Antibody Fv design against a Caulobacter BrnT family toxin

The target was a BrnT family toxin from Caulobacter, possibly a single domain of it. The site spanned strands, adjoining loops and helices, and mixed hydrophobic with charged side chains.

Target sequence: MQFDVQFDPAKNQANIAKHGVSLERAPEMDIRAVLVDERHDYGEVRYRALGFIDGVAHCLVFTDRQGELRAISLRRAHQKEMKRYVSQANG

Starting Fv: VH: DVQLVESGGGLVQPGGSRKLSCAASGFTFSLSNMHWVRQAPEMGLEWVAYINAFGVIIYYGDTVKGRFTISRDNPKNTLFLQMTSLRSEDTAMYYCARESLPPGGYLTYMAYWGQGTSVTVSS VL: NIMLTQSPSSLAVSAGERVTMSCKSTQSLYNEDFDIVWLAWYQQKPGQSPKLLIYWAKYRHSGVPDRFTGSGSGTDFTLTINSVQPEDLAVYYCHQYYYGDTFGGGTKLEIK

Structure prediction before any mutation:
């Protein structure tokens, strides 16, 4: 697929162990909200996306390098997290 | 500023094929879910197709399923609609539309629309 | 599929009057995870592409005059124009994004 999201296999193993979700599933995410993650100087721009995989809320952290997407972490999201994003965008 | 420019329309015979393009600029295309929407002359809006930012989740309207294919080229900031087996009822203005995905923002429905490209299916 | 029914199909009013139009969905458009409603309103002036007016049922898009107000929840939604202006001549569409994508049939607003 031309839009395959890249990732480090070692990071994927860690993500599966920690969160029970493979980074391979990142392209299945229907992104509904995006925040730029500026909490630290990562040396590159990072995004925190909230959305759904198979109707289940998820949080994806990734980078975008001129259209080349690299997944960093993927986990289920809590309802508080989803609602906080909406409150911050409107408030 | 956000810009969406459709191209590739024109006159085509029934049963023919046509590939529409939508050139995107002024936003991060690779983070944006995209749509095609059409409007037949003197008619309302009809949703045609959806593709998520990663090009993996794709949906079609019932009237075009099996005949149209939505795709995207994220490195080139371009959205496509490949139309085949065209019928007279496919005659319409075709718009590409972007969901709003600004950094630090929230999704709205189709916030930005192109000006459209006209497809006429006639013998 | 979720169907949207708009009413009336058309109406004509004098400038300065208040206008209300309806959009009804065959199922709820409320999303519990975001605590929002996936319903938008679009304005299409003659010869132009559609423009977003209202998102999440009640929030005005940037640049939309405050005379436009969206309301409703669940399945019943209303767009109100508190003091219609001549430039509001348009067709107004509701659109749902909860499951698939569906437009209502539109409400045509004319100024007498």
């Amino acid at each position: 697929m031309q839009f395959d999201v890249q990732f480090d296999p070692a990071k994927n193993q860690a993500n599966i162990a920690k969160h029970g979700v493979s980074l391979e599933r990142a392209p299945e995410m229907d992104i509904r909200a995006v925040l730029v993650d500026e909490r630290h100087d990562y040396g590159e721009v990072r995004y925190r996306a909230l959305g759904f995989i198979d109707g289940v809320a998820h949080c994806l952290v990734f980078t975008d390098r001129q259209g080349e997407l690299r997944a960093i972490s993927l986990r289920r999201a809590h309802q508080k997290e989803m609602k906080r994003y909406v409150s911050q965008a409107n408030g | 500023d956000v810009q969406l420019v459709e191209s590739g329309g024109g006159l085509v015979q029934p049963g023919g094929s046509r590939k529409l393009s939508c050139a995107a600029s002024g936003f991060t295309f690779s983070l944006s879910n995209m749509h095609w929407v059409r409007q037949a002359p003197e008619m309302g809006l009809e949703w045609v197709a959806y593709i998520n930012a990663f090009g993996v989740i794709i949906y079609y309207g019932d009237t075009v399923k099996g005949r149209f294919t939505i795709s995207r080229d994220n490195p080139k900031n371009t959205l496509f609609l490949q139309m085949t087996s065209l019928r007279s009822e496919d005659t319409a203005m075709y718009y590409c539309a972007r969901e709003s995905l600004p950094p630090g923002g929230y999704l709205t429905y189709m916030a930005y629309w192109g000006q459209g490209t006209s497809v006429t299916v006639s013998s | 599929n979720i169907m949207l029914t708009q009413s009336p199909s058309s109406l004509a009013v004098s400038a300065g009057e208040r206008v209300t139009m309806s959009c009804k969905s065959t199922q709820s458009l409320y999303n519990e995870d975001f605590d929002i409603v996936w319903l938008a309103w679009y304005q299409q002036k003659p010869g132009q592409s559609p423009k977003l007016l209202i998102y999440w049922a009640k929030y005005r898009h940037s640049g939309v005059p405050d005379r436009f107000t969206g309301s409703g929840s669940g399945t019943d939604f209303t767009l109100t124009i508190n003091s219609v202006q001549p430039e509001d001549l348009a067709v107004y569409y509701c659109h749902q994004y909860y499951y698939g994508d569906t437009f209502g049939g539109g409400t045509k607003l004319e100024i007498k």

All structures and binding changes were computed, not measured in the lab. H: and L: mark the binder's heavy and light chains, each numbered sequentially; unprefixed residues are the target's. Each mutant was built on and compared with the reference, the best design so far.

1. L:Asp33Tyr changed a CDR-L1 residue that lay against Phe52 and Met82. Swapped into the reference, it left predicted binding about the same and was not kept. The tyrosine retained Phe52 and traded Met82 for Ala57, apparently an even exchange.

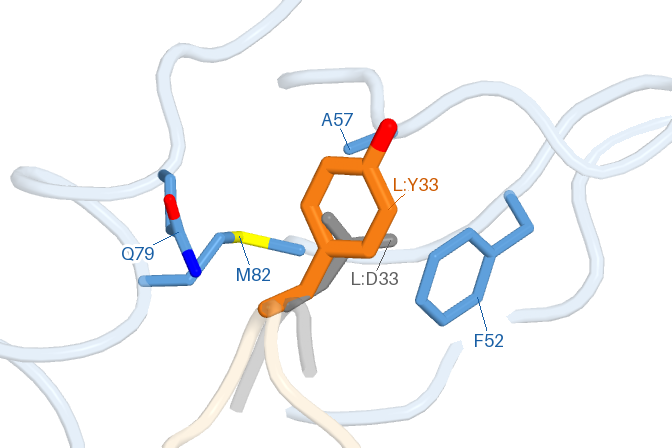
L:Asp33Tyr near Phe52, Ala57 and Met82, with the old side chain gray, the new one orange and target residues blue. Dashes in these pictures mark polar contacts in a single prediction; a bond that most other predictions lack is treated as absent in the text.

2. H:Tyr106Thr shortened a CDR-H3 residue resting on Tyr85. Computed against the reference, the outcome was flat, and the tyrosine stayed. Threonine only grazed Tyr85 and Ala89, suggesting the ring had contributed little.

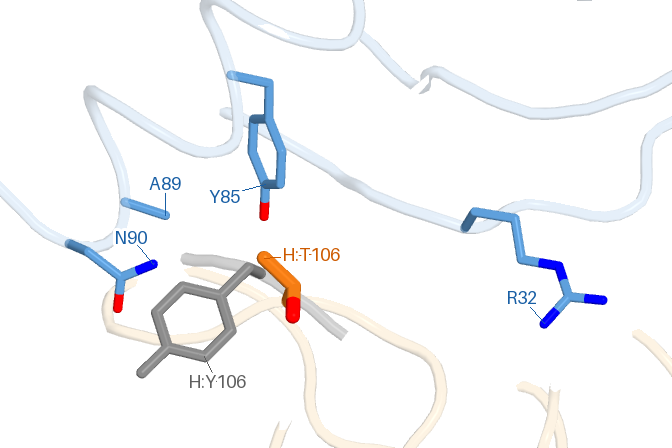
H:Tyr106Thr near Tyr85 and Ala89.

3. H:Ser30Asn enlarged a CDR-H1 residue that brushed Leu69. With it in place, predicted binding stayed level, so serine remained. Asparagine met Leu69 and hydrogen-bonded to the Gly67 backbone, perhaps only replacing a bond to water.

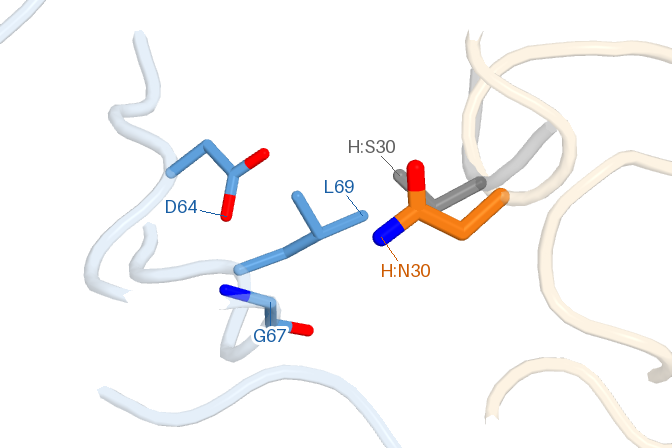
H:Ser30Asn near Asp64, Gly67 and Leu69.

4. L:Asp35Ile + L:Tyr59Asp altered the CDR-L1 contact with Lys83 and the CDR-L2 contact with Asn90. Together they impaired predicted binding and were dropped. The mutant could not be placed reliably on the target, so contacts offered no explanation, and neither swap could be blamed alone.

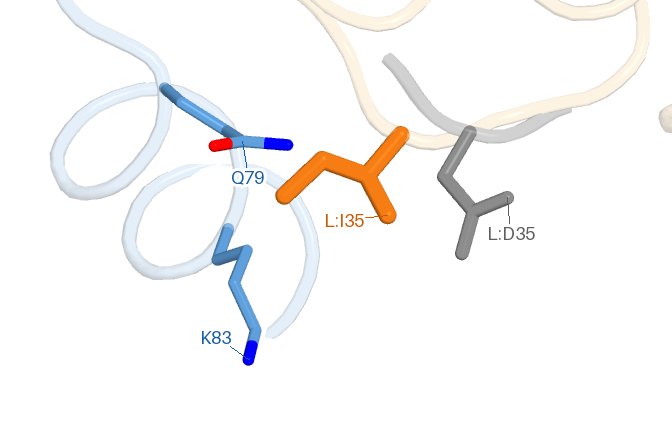
L:Asp35Ile near Gln79 and Lys83.

5. H:Ile57Arg put a positive charge in CDR-H2, where isoleucine had touched Glu28. The computed outcome was positive for binding, and this mutant became the reference. Arginine formed salt bridges with Glu28 and Asp54. Pairing with these acids probably outweighed repulsion from nearby Arg25.

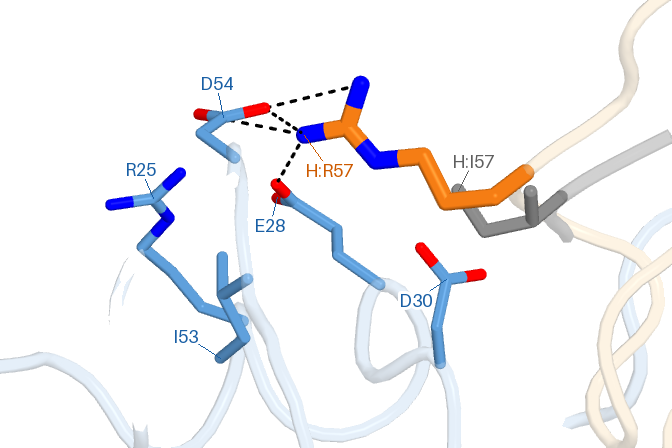
H:Ile57Arg near Arg25, Glu28, Asp30 and Asp54.

6. H:Leu31Pro replaced a CDR-H1 leucine that leaned on Phe62. With proline in place, predicted binding rose, and the swap was carried forward. Proline sat against both Tyr47 and Phe62, H:Ser30 hydrogen-bonded to Asp64, and framework residues H:Asn74 and H:Pro75 reached Gly67, although H:Tyr50 lost its bond to Asp30. The compact, rigid ring may have seated the loop better against the aromatic patch.

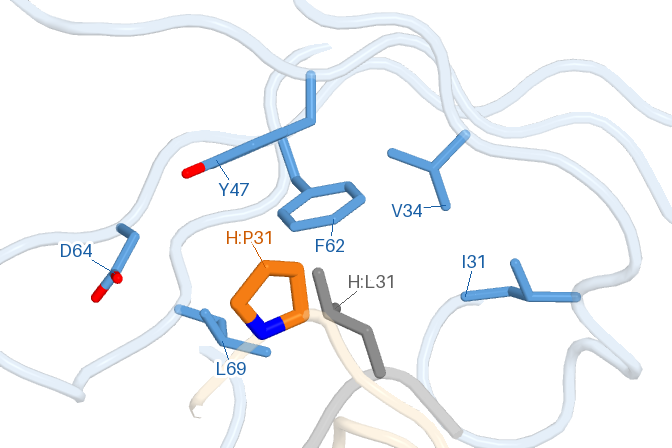
H:Leu31Pro near Tyr47, Phe62 and Asp64.

7. H:Pro102Ile changed a CDR-H3 residue with no lasting target contact. Swapped into the reference, it weakened predicted binding and was discarded. Isoleucine found no steady partner either, and the backbone hydrogen bond from H:Tyr106 to Tyr85 disappeared. The proline may have held the loop in shape.

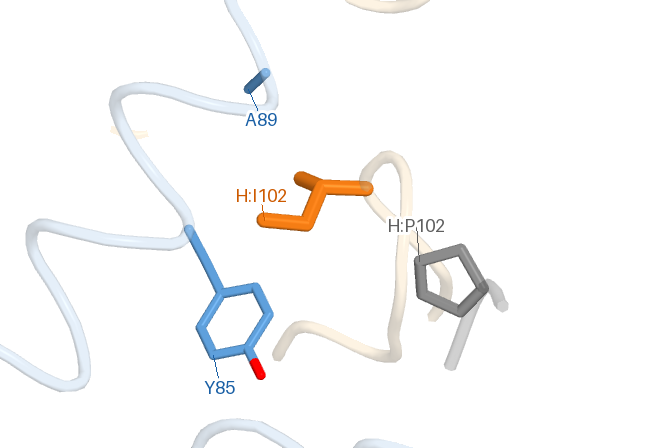
H:Pro102Ile near Tyr85 and Ala89, with the old binder overlaid on the new pose.

8. L:Trp38Gln removed a CDR-L1 ring that lay against Arg32. The computed outcome was strongly negative, and tryptophan was retained. Glutamine made no steady contact, while L:Phe34 lost Leu50, L:Asp33 lost Met82 and H:Tyr106 lost its bond to Tyr85. A broad aromatic face suits arginine's flat, charged end, and this one probably also braced its neighbors.

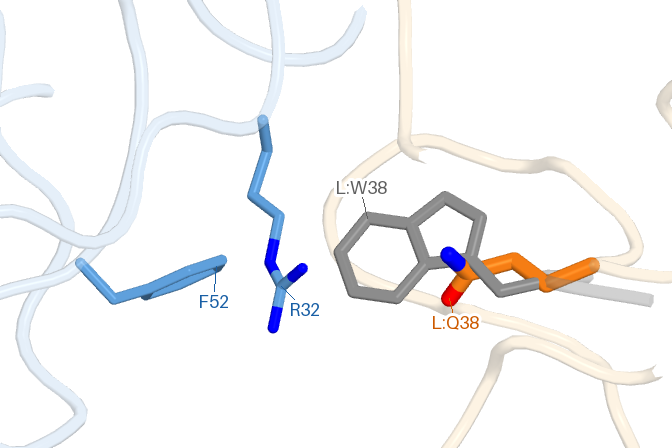
L:Trp38Gln near Arg32 and Phe52.

9. L:Phe34Ala truncated a CDR-L1 residue nestled among Arg32, Ala33, Leu50, Phe52, Met82, Tyr85 and Val86. With alanine in place, predicted binding fell sharply, and the reference stood. Alanine merely skimmed Met82, Lys83 and Val86, and L:Asp33 came away from Phe52 and Met82. A methyl group presumably could not fill this largely hydrophobic pocket between strands and helix.

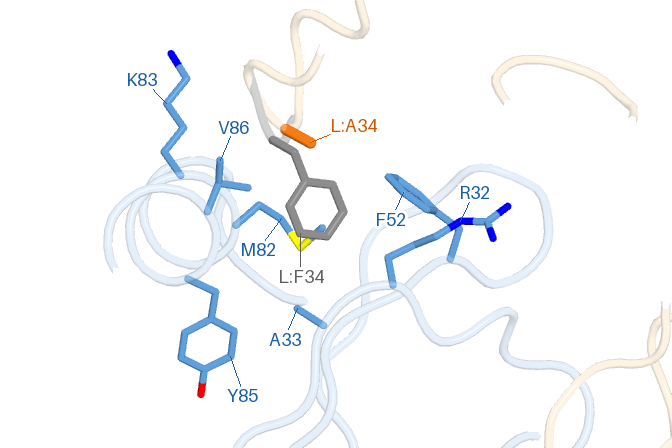
L:Phe34Ala near Arg32, Phe52, Met82, Tyr85 and Val86.

10. L:Tyr59His put a smaller ring at the CDR-L2 contact with Asn90. It did not appreciably alter predicted binding and was not adopted. Histidine had no steady contact, so touching Asn90 from here seemed dispensable, though that said little about the earlier aspartate.

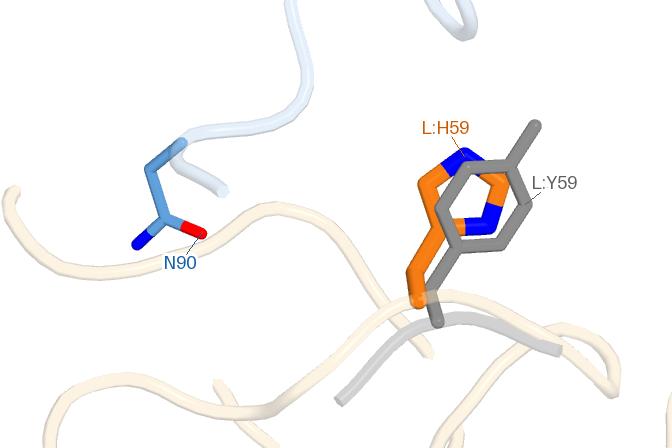
L:Tyr59His near Asn90.

11. H:Gly105Ser added a side chain to a CDR-H3 glycine whose backbone hydrogen-bonded to Val34 and Tyr85. Computed against the reference, the outcome was flat, and glycine stayed. Serine lacked those bonds and only brushed Val34; the contacts did not explain why this cost so little.

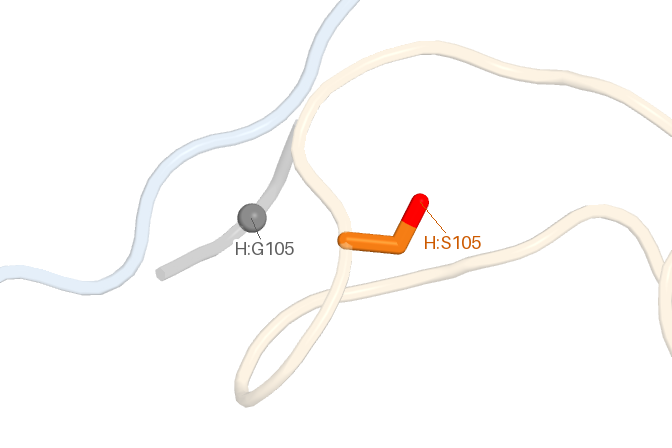
H:Gly105Ser, with the old binder overlaid on the new pose and no target residue close enough to draw.

12. L:Asp33Tyr + L:Phe34His changed both the residue beside Phe52 and Met82 and its pocket-filling neighbor. With both in place, predicted binding fell steeply, and the pair was dropped. Histidine kept only Phe52, the tyrosine made a backbone hydrogen bond to Gln79, and H:Pro31 lost Tyr47 and Phe62. Since L:Asp33Tyr alone had been neutral on an earlier reference, the likelier cause was histidine, a smaller, polar ring in a greasy pocket.

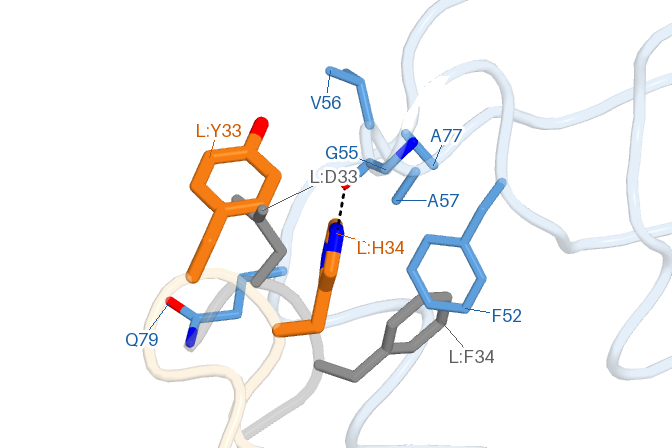
L:Asp33Tyr + L:Phe34His near Phe52, Ala57 and Gln79, with the old binder overlaid on the new pose.

13. H:Asn33Gln + H:Pro103Asn changed a CDR-H1 residue hydrogen-bonded to the Ile31 backbone and a CDR-H3 residue without steady contact. Swapped in together, they boosted predicted binding, giving a new reference. Glutamine lay against Ile31 in place of the hydrogen bond, and H:Asn103 had no regular partner. These contacts did not account for the gain, and neither swap was tested alone.

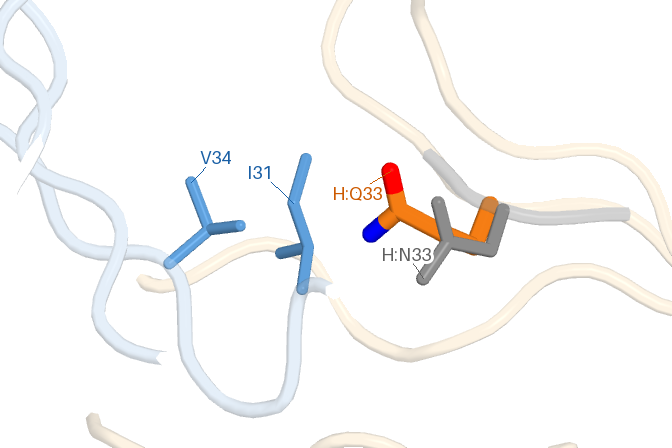
H:Asn33Gln near Ile31 and Val34.

14. H:Ser30Arg replaced the serine that now hydrogen-bonded to Asp64 and touched Leu69. The computed outcome was negative, so serine was kept. Arginine formed a salt bridge with Asp64 and reached Gly67, but left Leu69. As asparagine had been tolerated earlier, arginine's length or charge may have suited this spot poorly despite the ion pair.

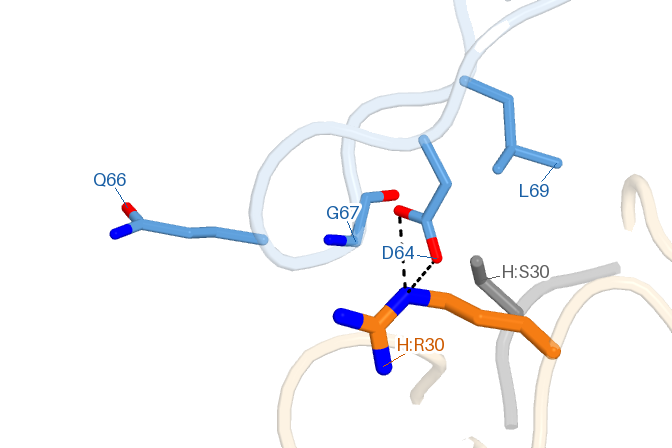
H:Ser30Arg near Asp64, Gly67 and Leu69.

15. L:Tyr97Val changed a CDR-L3 residue whose backbone hydrogen-bonded to Arg32. With valine in place, predicted binding held level, and the reference was unchanged. The bond survived, which probably explained why the ring was expendable.

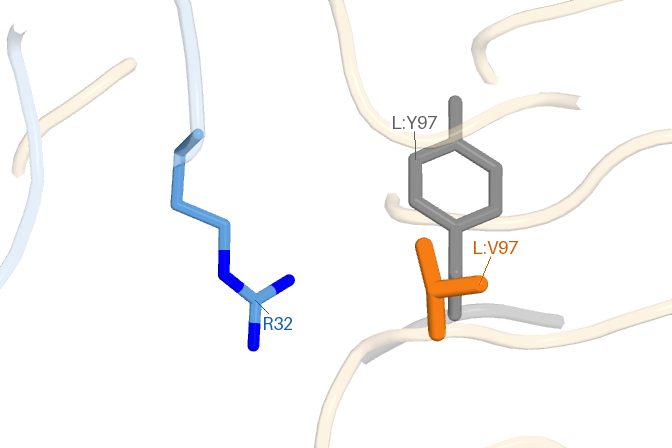
L:Tyr97Val near Arg32.

16. L:Asp35Arg reversed the charge of the CDR-L1 residue against Lys83. It made no real difference to predicted binding and was not kept. Arginine still touched Lys83 despite their like charges, and H:Leu107 gained a backbone hydrogen bond to Tyr85. Charge pairing apparently mattered little here.

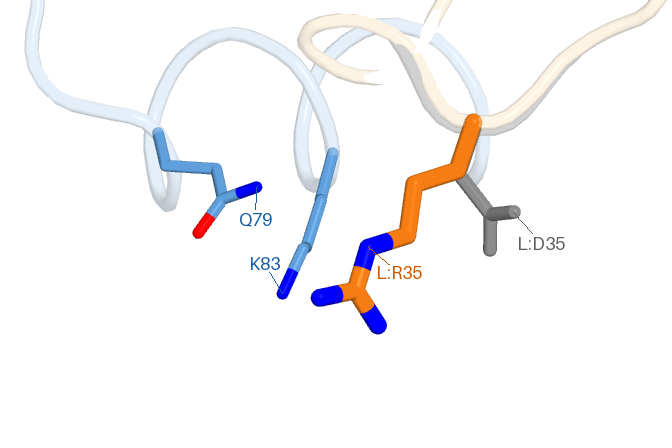
L:Asp35Arg near Gln79 and Lys83.

17. H:Ala53Phe + L:Trp38Tyr enlarged a CDR-H2 residue that grazed Leu69 and shrank the ring against Arg32. The computed outcome was negative, and neither swap was retained. Phenylalanine reached Ile31, Val34, Phe62 and Leu69, but tyrosine hardly met Arg32, and hydrogen bonds from H:Asn52 to Met29 and L:Glu32 to Gln79 were lost. Losing tryptophan was a plausible cause, given the glutamine result, though crowding by phenylalanine could not be excluded.

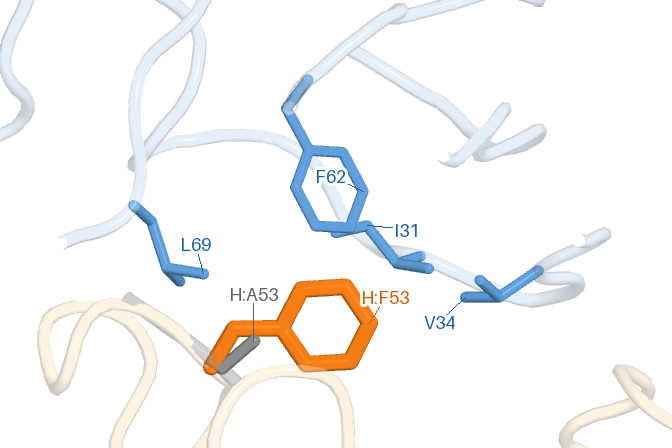
H:Ala53Phe near Ile31, Val34, Phe62 and Leu69.

The best design was mutant 13, carrying H:Leu31Pro + H:Asn33Gln + H:Ile57Arg + H:Pro103Asn. It was predicted to bind far better than the start, with a confidently modelled interface.

Final Fv: VH: DVQLVESGGGLVQPGGSRKLSCAASGFTFSPSQMHWVRQAPEMGLEWVAYINAFGVRIYYGDTVKGRFTISRDNPKNTLFLQMTSLRSEDTAMYYCARESLPNGGYLTYMAYWGQGTSVTVSS VL: NIMLTQSPSSLAVSAGERVTMSCKSTQSLYNEDFDIVWLAWYQQKPGQSPKLLIYWAKYRHSGVPDRFTGSGSGTDFTLTINSVQPEDLAVYYCHQYYYGDTFGGGTKLEIK

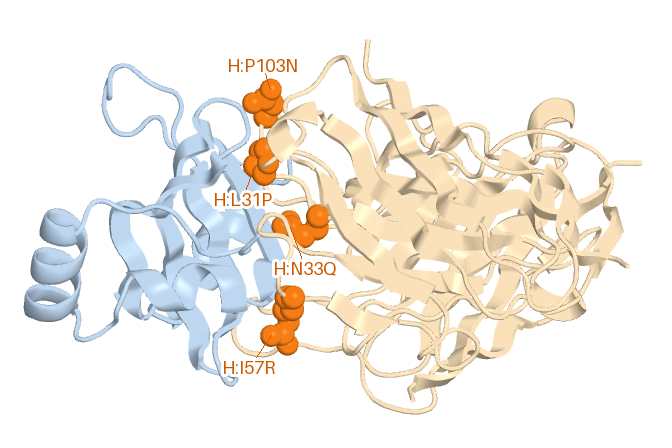
The final complex, with the target pale blue, the binder pale orange and side chains differing from the start as orange spheres.

Against this target, the predictions favored two aromatic anchors in CDR-L1: L:Phe34 in the pocket lined by Leu50, Phe52, Met82 and Val86, and L:Trp38 against Arg32. Every mutant with a smaller or more polar residue at either position fared worse.

On the heavy chain, they favored compact H:Pro31 against Tyr47 and Phe62, small, polar H:Ser30 beside Asp64, and H:Arg57 by the acidic Glu28 and Asp30. In the final model that arginine hydrogen-bonded to the Glu28 backbone and lay against Asp30, so its earlier salt bridges should not be assumed to persist. H:Gln33 and H:Asn103 were supported only as a pair. H:Phe54, against Pro27, Ile31 and Leu60, and L:Trp56, against Val86 and Ala89, also formed part of the interface but were never varied.

Single swaps at L:33, L:35, L:59, L:97, H:105 and H:106 left predicted binding about level. The predictions argued against shrinking the anchors, replacing H:Pro102 with isoleucine, placing arginine at H:30, or combining L:Asp35Ile with L:Tyr59Asp.